# Shaping a minibinder for a Geminocystaceae metal-binding protein

The target is a metal-binding protein from Geminocystaceae, or possibly one domain of it.

Target sequence: MKKEKLFICKSCQISVNQEILEGKSGGYYLHQNLIKNAENSSIEIVKSGCLWTCNQPCAVSFLASNKYTYHFVNIPPLDEKYHQALLEFGELYADSENGYILPAKVPEILQEKLLVRIPAVDTYK

The binder is a 90-residue minibinder that starts as: NNDDYSADDKIFAKEAKKLAKDYVKKKDPNAKVSDKGMAALFVDLDGDRYALAAMRYKDDDGNTVAFSLTYRKDDDGEWVQIGEHAEILN

Predicted complex (target, then binder):
Amino acid sequence: MKKEKLFICKSCQISVNQEILEGKSGGYYLHQNLIKNAENSSIEIVKSGCLWTCNQPCAVSFLASNKYTYHFVNIPPLDEKYHQALLEFGELYADSENGYILPAKVPEILQEKLLVRIPAVDTYK
Amino acid sequence: NNDDYSADDKIFAKEAKKLAKDYVKKKDPNAKVSDKGMAALFVDLDGDRYALAAMRYKDDDGNTVAFSLTYRKDDDGEWVQIGEHAEILN
């Protein structure tokens, strides 16, 4: 059973200039669009509270207890290219033992969206 | 509203970002740091709660540095810094 998770900031705006669309947040749409296409995904897609980068909507984090954490920002929640790129990265992340992904392997459109990469917390035991 | 976070978590998220910014400025007074390049994240692992404060900044040589501080909540409920990480992104 895979324990890798993609956390979607549920309260993130559609964009810096648009808070909602048809009464729903950017995080709502991003989550809905991801789970719609995730029937065979190796990662669990989870709604999360604020990830404290709300000024760069939408924000998402790939996280697993013994793996690097990847925090991406400025994800357009209604753009299918990003939905597919996130799911593709998720498969790479799930397959990686320590969560490290070579920069060149990160889907191209996500490379500039990566805010930070953080070592697994068990690194400091 | 963040249903997943306690009041303590929310307070620490703000403090952790400030601590990370101050830490970078102390090490590199000329670092270019902005709130847009900062994040705070929480992790539960094996019964312990951790907080990660992370940021990007430009160093004196123009390198983009990804920096993070890692904290663990001790038995008294205090956040204790247990680690730091920096890497150059290009």

The site includes a target loop bearing Trp52, strand residues such as Leu63, His71 and Ile118, and a helical end with Val121 and Tyr124. All structures and binding effects here are computed rather than measured, and may be mistaken. Each mutant is made from, and compared with, the best design so far, and every replacement is in the binder.

## The binder's strands and the target surface beneath them

Q: Up, down or flat: how is p.Phe42His predicted to affect binding?

A: Flat, by prediction, so Phe42 stays. On the binder's first strand, phenylalanine rests against target Trp52, whereas the smaller, more polar histidine finds no lasting partner. This ring contact appears dispensable.

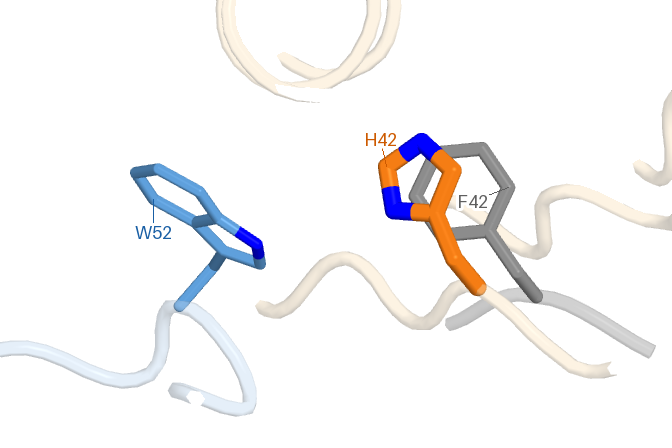
Binder p.Phe42His beside target Trp52, with the old side chain gray, the new one orange and the target blue. In every panel, a dashed line is a polar contact in that particular model; the description keeps to bonds found in a majority of the models.

Q: Keep or toss p.Ala40Glu?

A: Toss; predicted binding worsens sharply. First-strand Ala40 fits against target Trp52. Glutamate instead hydrogen-bonds to target Ser61 and His71, the binder shifts, and its helix residues Ala13 and Lys17 lose Trp52. A long, charged side chain probably cannot fit the original arrangement.

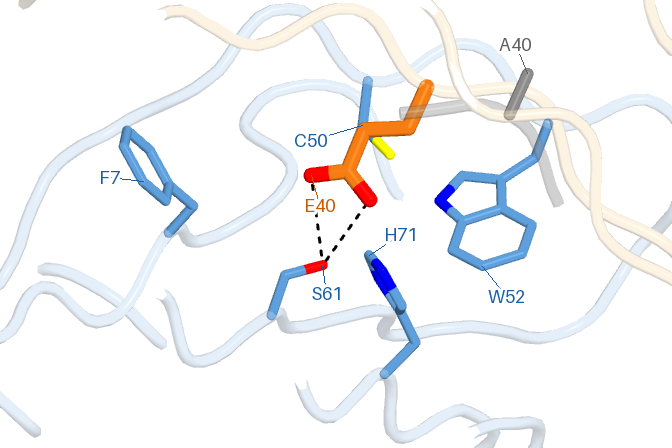
Binder p.Ala40Glu with target Trp52, Ser61 and His71.

Q: What binding outcome is expected of p.Glu87Val?

A: Likely impaired relative to the best design so far. Fourth-strand Glu87 forms a salt bridge with target Arg117, which uncharged valine only grazes. Losing that charge pair is the probable cost, and glutamate stays.

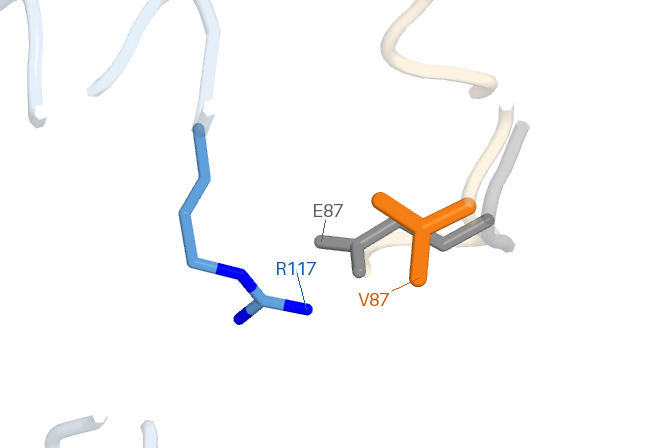
Binder p.Glu87Val with target Arg117.

Q: Would ordering the p.Leu41Phe, p.Tyr50Trp and p.Glu87Lys mutant give me a better binder?

A: No, the prediction is a far worse one, with no reliable placement on the target. Originally, first-strand Leu41 meets target Leu51, second-strand Tyr50 meets target Val121, and Glu87 pairs with target Arg117. Larger rings may crowd the interface and lysine may repel arginine, but these effects cannot be separated. All are dropped.

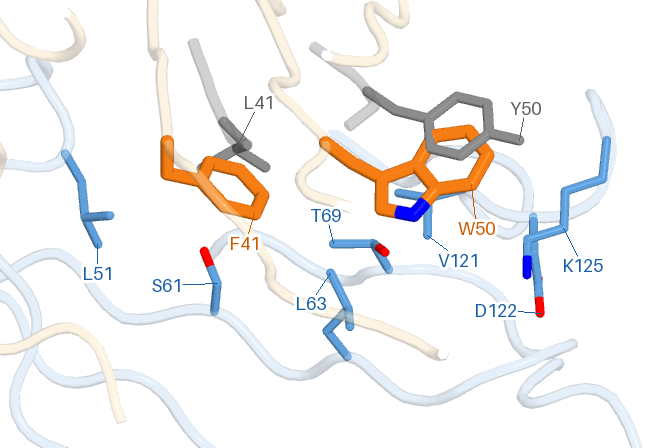
Binder p.Leu41Phe and p.Tyr50Trp with target Leu51, Leu63 and Val121.

Q: Should p.His85Asn be considered a gain-of-binding mutant?

A: No, it is predicted to be neutral, and histidine stays. Either fourth-strand side chain lies against target Pro119, suggesting that this contact needs no aromatic ring.

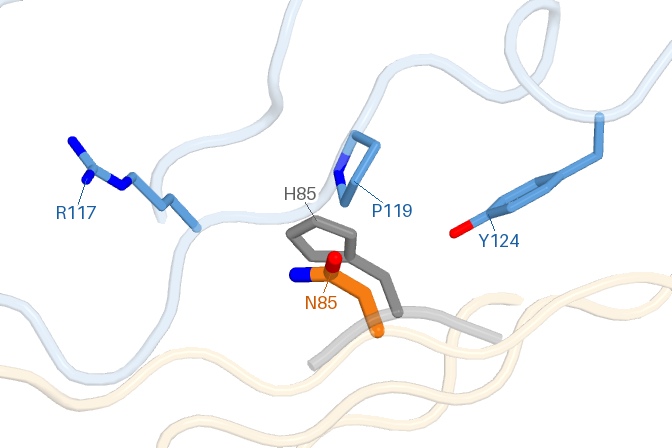
Binder p.His85Asn with target Arg117, Pro119 and Tyr124.

## The binder's loops and the target's helical end

Q: Do p.Asn2Pro, p.Tyr5Val and p.Gly83Lys together improve complementarity?

A: No, modelled binding worsens, and none is kept. In the binder's opening loop, Asn2 and Tyr5 hydrogen-bond to the backbone of target Cys50. Proline and valine lose those bonds, simply touching target Trp52 and Gly49, respectively. On the fourth strand, Gly83 hardly reaches target Tyr124; lysine bonds to the backbone of target Ala120, while binder Thr70 and Ile82 lose Tyr124. Either region could be responsible.

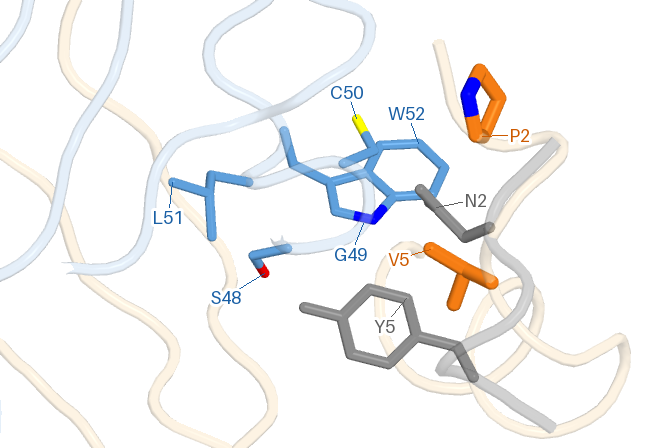
Binder p.Tyr5Val and p.Asn2Pro with target Gly49, Cys50 and Trp52.

Q: Does p.Lys36Glu send predicted binding up, down or leave it flat?

A: The prediction is flat, and lysine stays. This loop position hydrogen-bonds to target Gln56 through its own backbone. Glutamate loses lysine's packing but preserves that bond, which may explain why reversing the charge is tolerated.

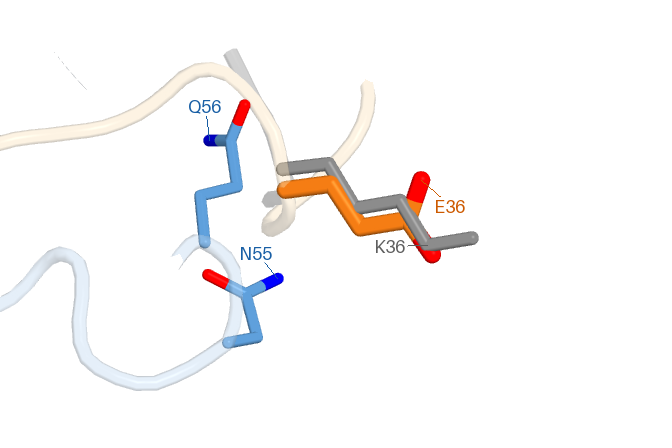
Binder p.Lys36Glu with target Asn55 and Gln56.

Q: Is p.Thr70Leu one to keep or toss?

A: Toss; computed binding worsens. Third-strand Thr70 touches target Tyr124, and leucine reaches target Val121 as well, but binder Ala54 loses target Ile118. The added bulk may prop the neighboring strand away from the target.

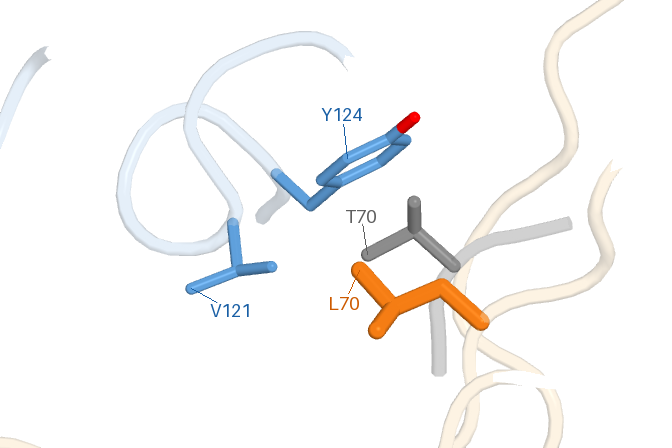
Binder p.Thr70Leu with target Val121 and Tyr124.

Q: How is p.Leu45Asp expected to compare with the best design so far?

A: Likely comparable, so leucine stays. First-strand Leu45 sits against target Ser65 and Val121, while aspartate holds no steady contact. The binder shifts, losing the hydrogen bonds from its Tyr5 and Lys36 but bringing its Met38, Ala39 and Phe42 against target His71, Trp52 and Leu63, respectively. The new packing may offset the losses.

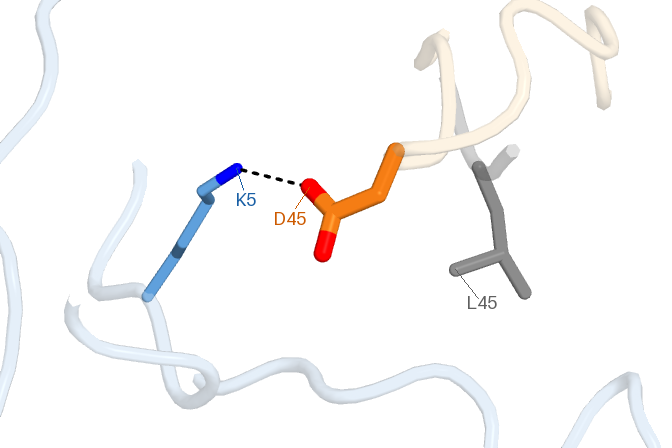
Binder p.Leu45Asp with target Lys5, the old binder overlaid on the new pose.

Q: Would ordering p.Asn2Thr, p.Tyr5Ser and p.Ser68Arg together give me a better binder?

A: No, a much worse one is predicted, with no dependable bound arrangement, so none is kept. Loop residues Asn2 and Tyr5 normally bond to the backbone of target Cys50, and third-strand Ser68 lies against target Ile118. Bulky, charged arginine may suit that hydrophobic spot poorly, though the loop changes could matter as much.

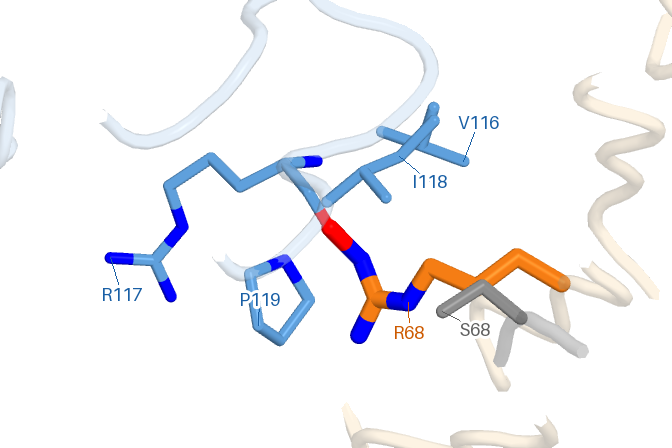
Binder p.Ser68Arg with target Val116, Arg117, Ile118 and Pro119.

## Around the target's tryptophan loop

Q: Does combining p.Lys17Ile, p.Ala39Thr and p.Glu84Met make a gain-of-binding mutant?

A: No, the modelled effect is neutral, and the originals stay. In the binder's helix, Ile17 trades lysine's hydrogen bond to the backbone of target Trp52 for nonpolar contact with that residue. First-strand Thr39 only brushes target His71, where alanine packs, and fourth-strand Met84 loses the backbone hydrogen bond to target Tyr124. The effects may be small or may cancel.

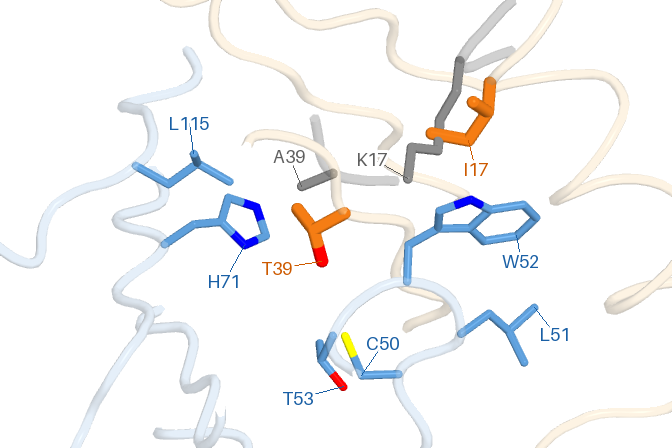
Binder p.Ala39Thr and p.Lys17Ile with target Trp52, Thr53 and His71.

Q: Does p.Met38Phe improve complementarity with the target?

A: Yes, predicted binding improves greatly, making this the best design so far. First-strand Met38 only skims target Trp52, Thr53 and Leu115. Phenylalanine settles against Trp52, and its backbone bonds to Thr53. Binder Ala40 also gains a backbone-to-backbone hydrogen bond with target Leu51, although binder Lys17 and Arg56 lose bonds to target Trp52 and Leu115, respectively. A rigid, flat ring probably suits tryptophan better than flexible methionine does, seating the strand against the loop.

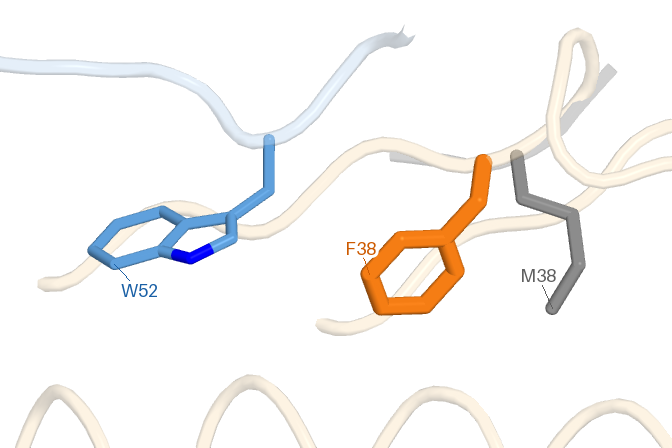
Binder p.Met38Phe with target Trp52.

Q: Up, down or flat: what is p.Phe42Tyr predicted to do to binding?

A: Down, by prediction, so Phe42 stays. Tyrosine loosens this first-strand contact with target Trp52. Binder Lys14 gains Trp52, but binder Tyr5 loses both Trp52 and its bond to target Cys50, and binder Phe38 loses its bond to target Thr53. Since histidine gives up the ring contact harmlessly in the starting design, the cost here may come from the added hydroxyl disturbing its surroundings.

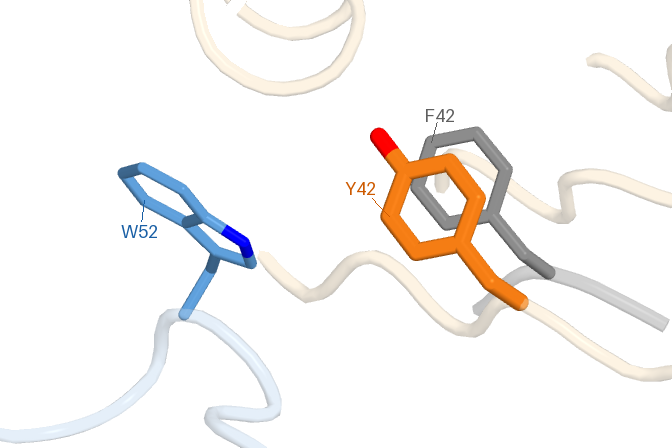
Binder p.Phe42Tyr with target Trp52.

Q: Keep or toss the combination of p.Tyr5Asp, p.Val43Glu and p.Ile82Val?

A: Toss; predicted binding falls steeply, and the binder's position becomes uncertain. Beforehand, loop residue Tyr5 covers target Gly49, Cys50 and Trp52, first-strand Val43 meets target Leu63, and fourth-strand Ile82 meets target Tyr124. Burying acids against largely nonpolar surfaces is plausibly costly, but no single replacement can be blamed.

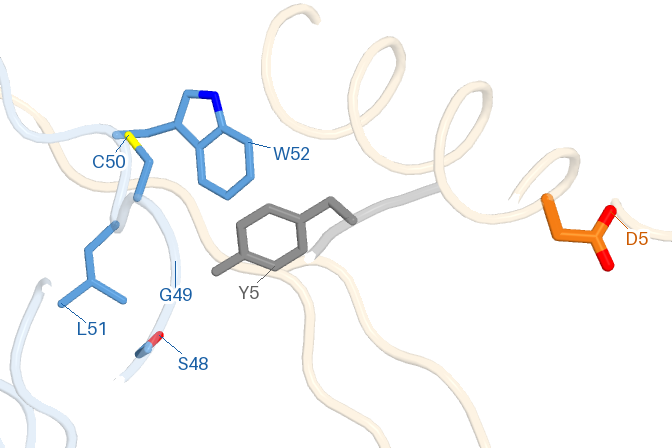
Binder p.Tyr5Asp with target Gly49, Cys50 and Trp52, the mutant overlaid on the earlier design's pose.

## The target's strands and the interface margins

Q: What binding outcome is expected from p.Lys36Leu, p.Leu45Phe and p.Tyr50Val together?

A: Likely impaired, so none is kept. Loop residue Leu36 retains the backbone bond to target Gln56. On the strands, Phe45 adds target Leu63 to leucine's contacts, and Val50, like tyrosine, touches target Val121. However, binder Ala54 and Glu87 lose packing against target Ile118 and Arg117, respectively. Redistributing bulk may seat the sheet less well.

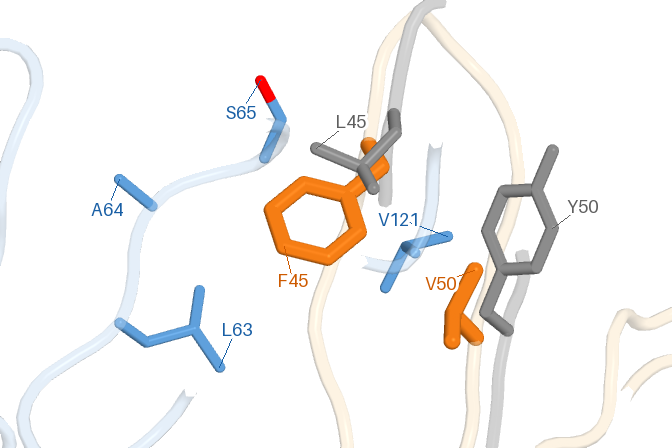
Binder p.Leu45Phe and p.Tyr50Val with target Leu63, Ser65 and Val121.

Q: Would ordering the p.Asp3Asn, p.Ala53Val and p.Val65Lys mutant give me a better binder?

A: Yes, a better one is predicted, and all three enter the best design so far. In the opening loop, Asp3 has no stable partner. Asn3 lies against target Phe7 and Ser48, hydrogen-bonds to Ser48, and pairs its backbone with those of target Lys47 and Gly49. Binder Asn1 also pairs with Lys47, and binder Leu41 and Val43 reach Phe7, while binder Phe38 loses its bond to target Thr53. Second-strand position 53 and third-strand position 65 make no lasting target contact before or after. Neutral asparagine probably lets the loop lie along the target's strand, though it is not tested alone.

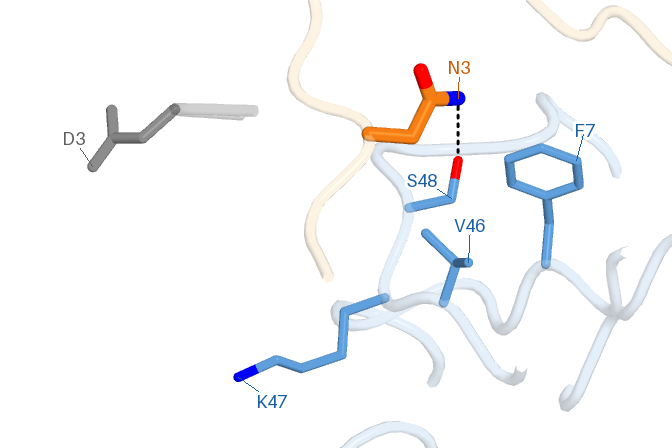
Binder p.Asp3Asn with target Phe7, Lys47 and Ser48, the old binder overlaid on the new pose.

Q: Should p.Gly37Asn with p.Ala51Gly and p.Ala66Thr count as a gain of binding?

A: No, the computed effect is neutral, and none is adopted. Loop residue Gly37 scarcely meets target Leu115; asparagine rests on it and bonds to target Gln56. Second-strand position 51 has no steady contact either way, and third-strand Thr66 keeps alanine's contact with target Val116. Losses may balance the gains: binder Tyr5 leaves target Trp52, and binder Arg56 loses its bond to target Leu115.

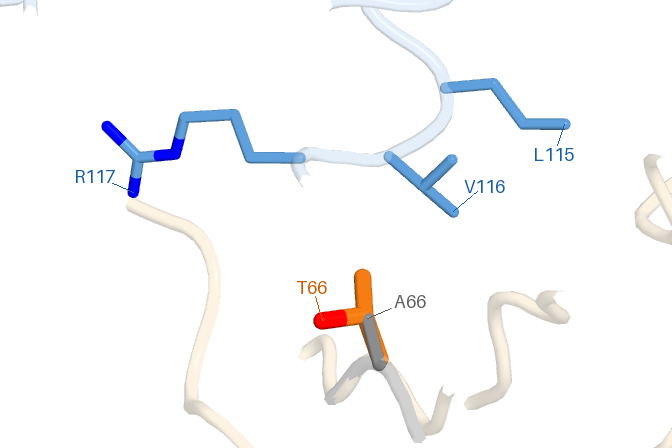
Binder p.Ala66Thr with target Leu115, Val116 and Arg117.

Q: Does p.Gln81Lys improve complementarity at the interface?

A: No, predicted binding is essentially unchanged, and glutamine stays. Neither side chain engages the target from this fourth-strand position, so the added charge probably has little to act on.

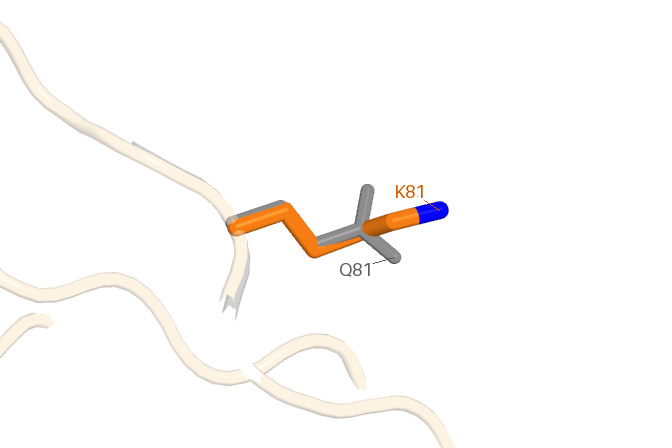
Binder p.Gln81Lys, with no target residue near enough to draw.

Q: Is expected binding up, down or flat with p.Met55Leu?

A: Flat, as modelled, and methionine stays. This second-strand replacement exchanges similar hydrophobic side chains, neither in sustained contact with the target.

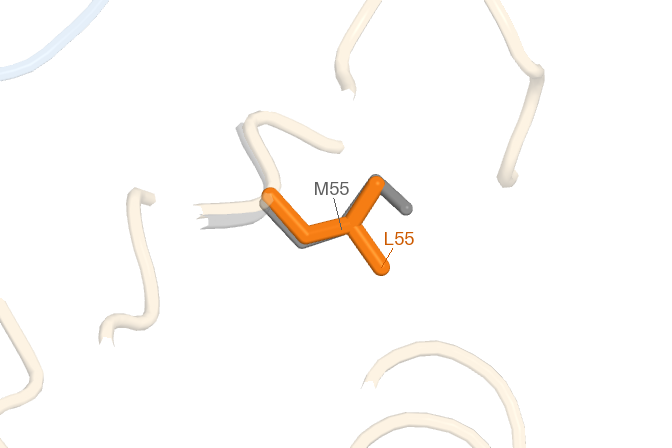
Binder p.Met55Leu, with no target residue near enough to draw.

## The interface as a whole

The best design overall carries p.Asp3Asn, p.Met38Phe, p.Ala53Val and p.Val65Lys. It is predicted to bind far better than the start, with a confidently modelled interface.

Final sequence: NNNDYSADDKIFAKEAKKLAKDYVKKKDPNAKVSDKGFAALFVDLDGDRYALVAMRYKDDDGNTKAFSLTYRKDDDGEWVQIGEHAEILN

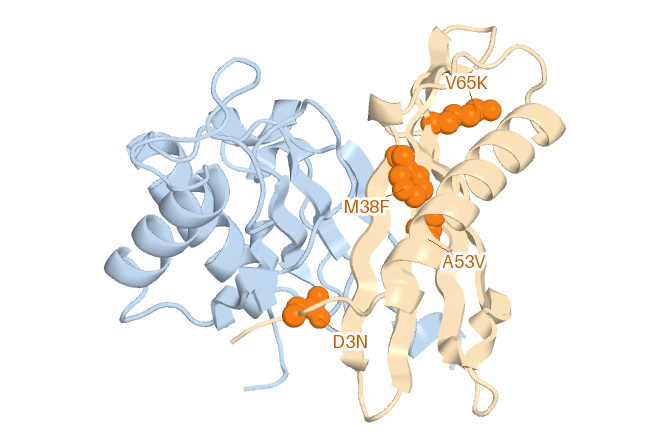
The final complex, with the target pale blue, the binder pale orange and side chains that differ from the start as orange spheres.

The predictions favor surrounding target Trp52 with close nonpolar packing. The clearest evidence supports phenylalanine at binder position 38 and a small residue such as alanine at 40; at 42, phenylalanine fares better than tyrosine. They also favor an opening loop that hydrogen-bonds along the target backbone from Lys47 to Cys50, using binder Asn3 and Tyr5, though both are tested only in combinations.

Across the binder's sheet, the favored design sets hydrophobic Leu41 and Val43 against target Phe7, Leu51 and Leu63, small Ala54 and Ser68 against target Ile118, compact Thr70 against target Tyr124, and acidic Glu87 opposite target Arg117. Binder positions 36, 45, 55, 81 and 85 tolerate the single replacements tried.

The predictions disfavor glutamate at binder position 40, leucine at 70 and loss of the acid at 87. Less certainly, they warn against charges at 5, 43 and 68. An added contact appears useful only when it outweighs what the rest of the interface gives up.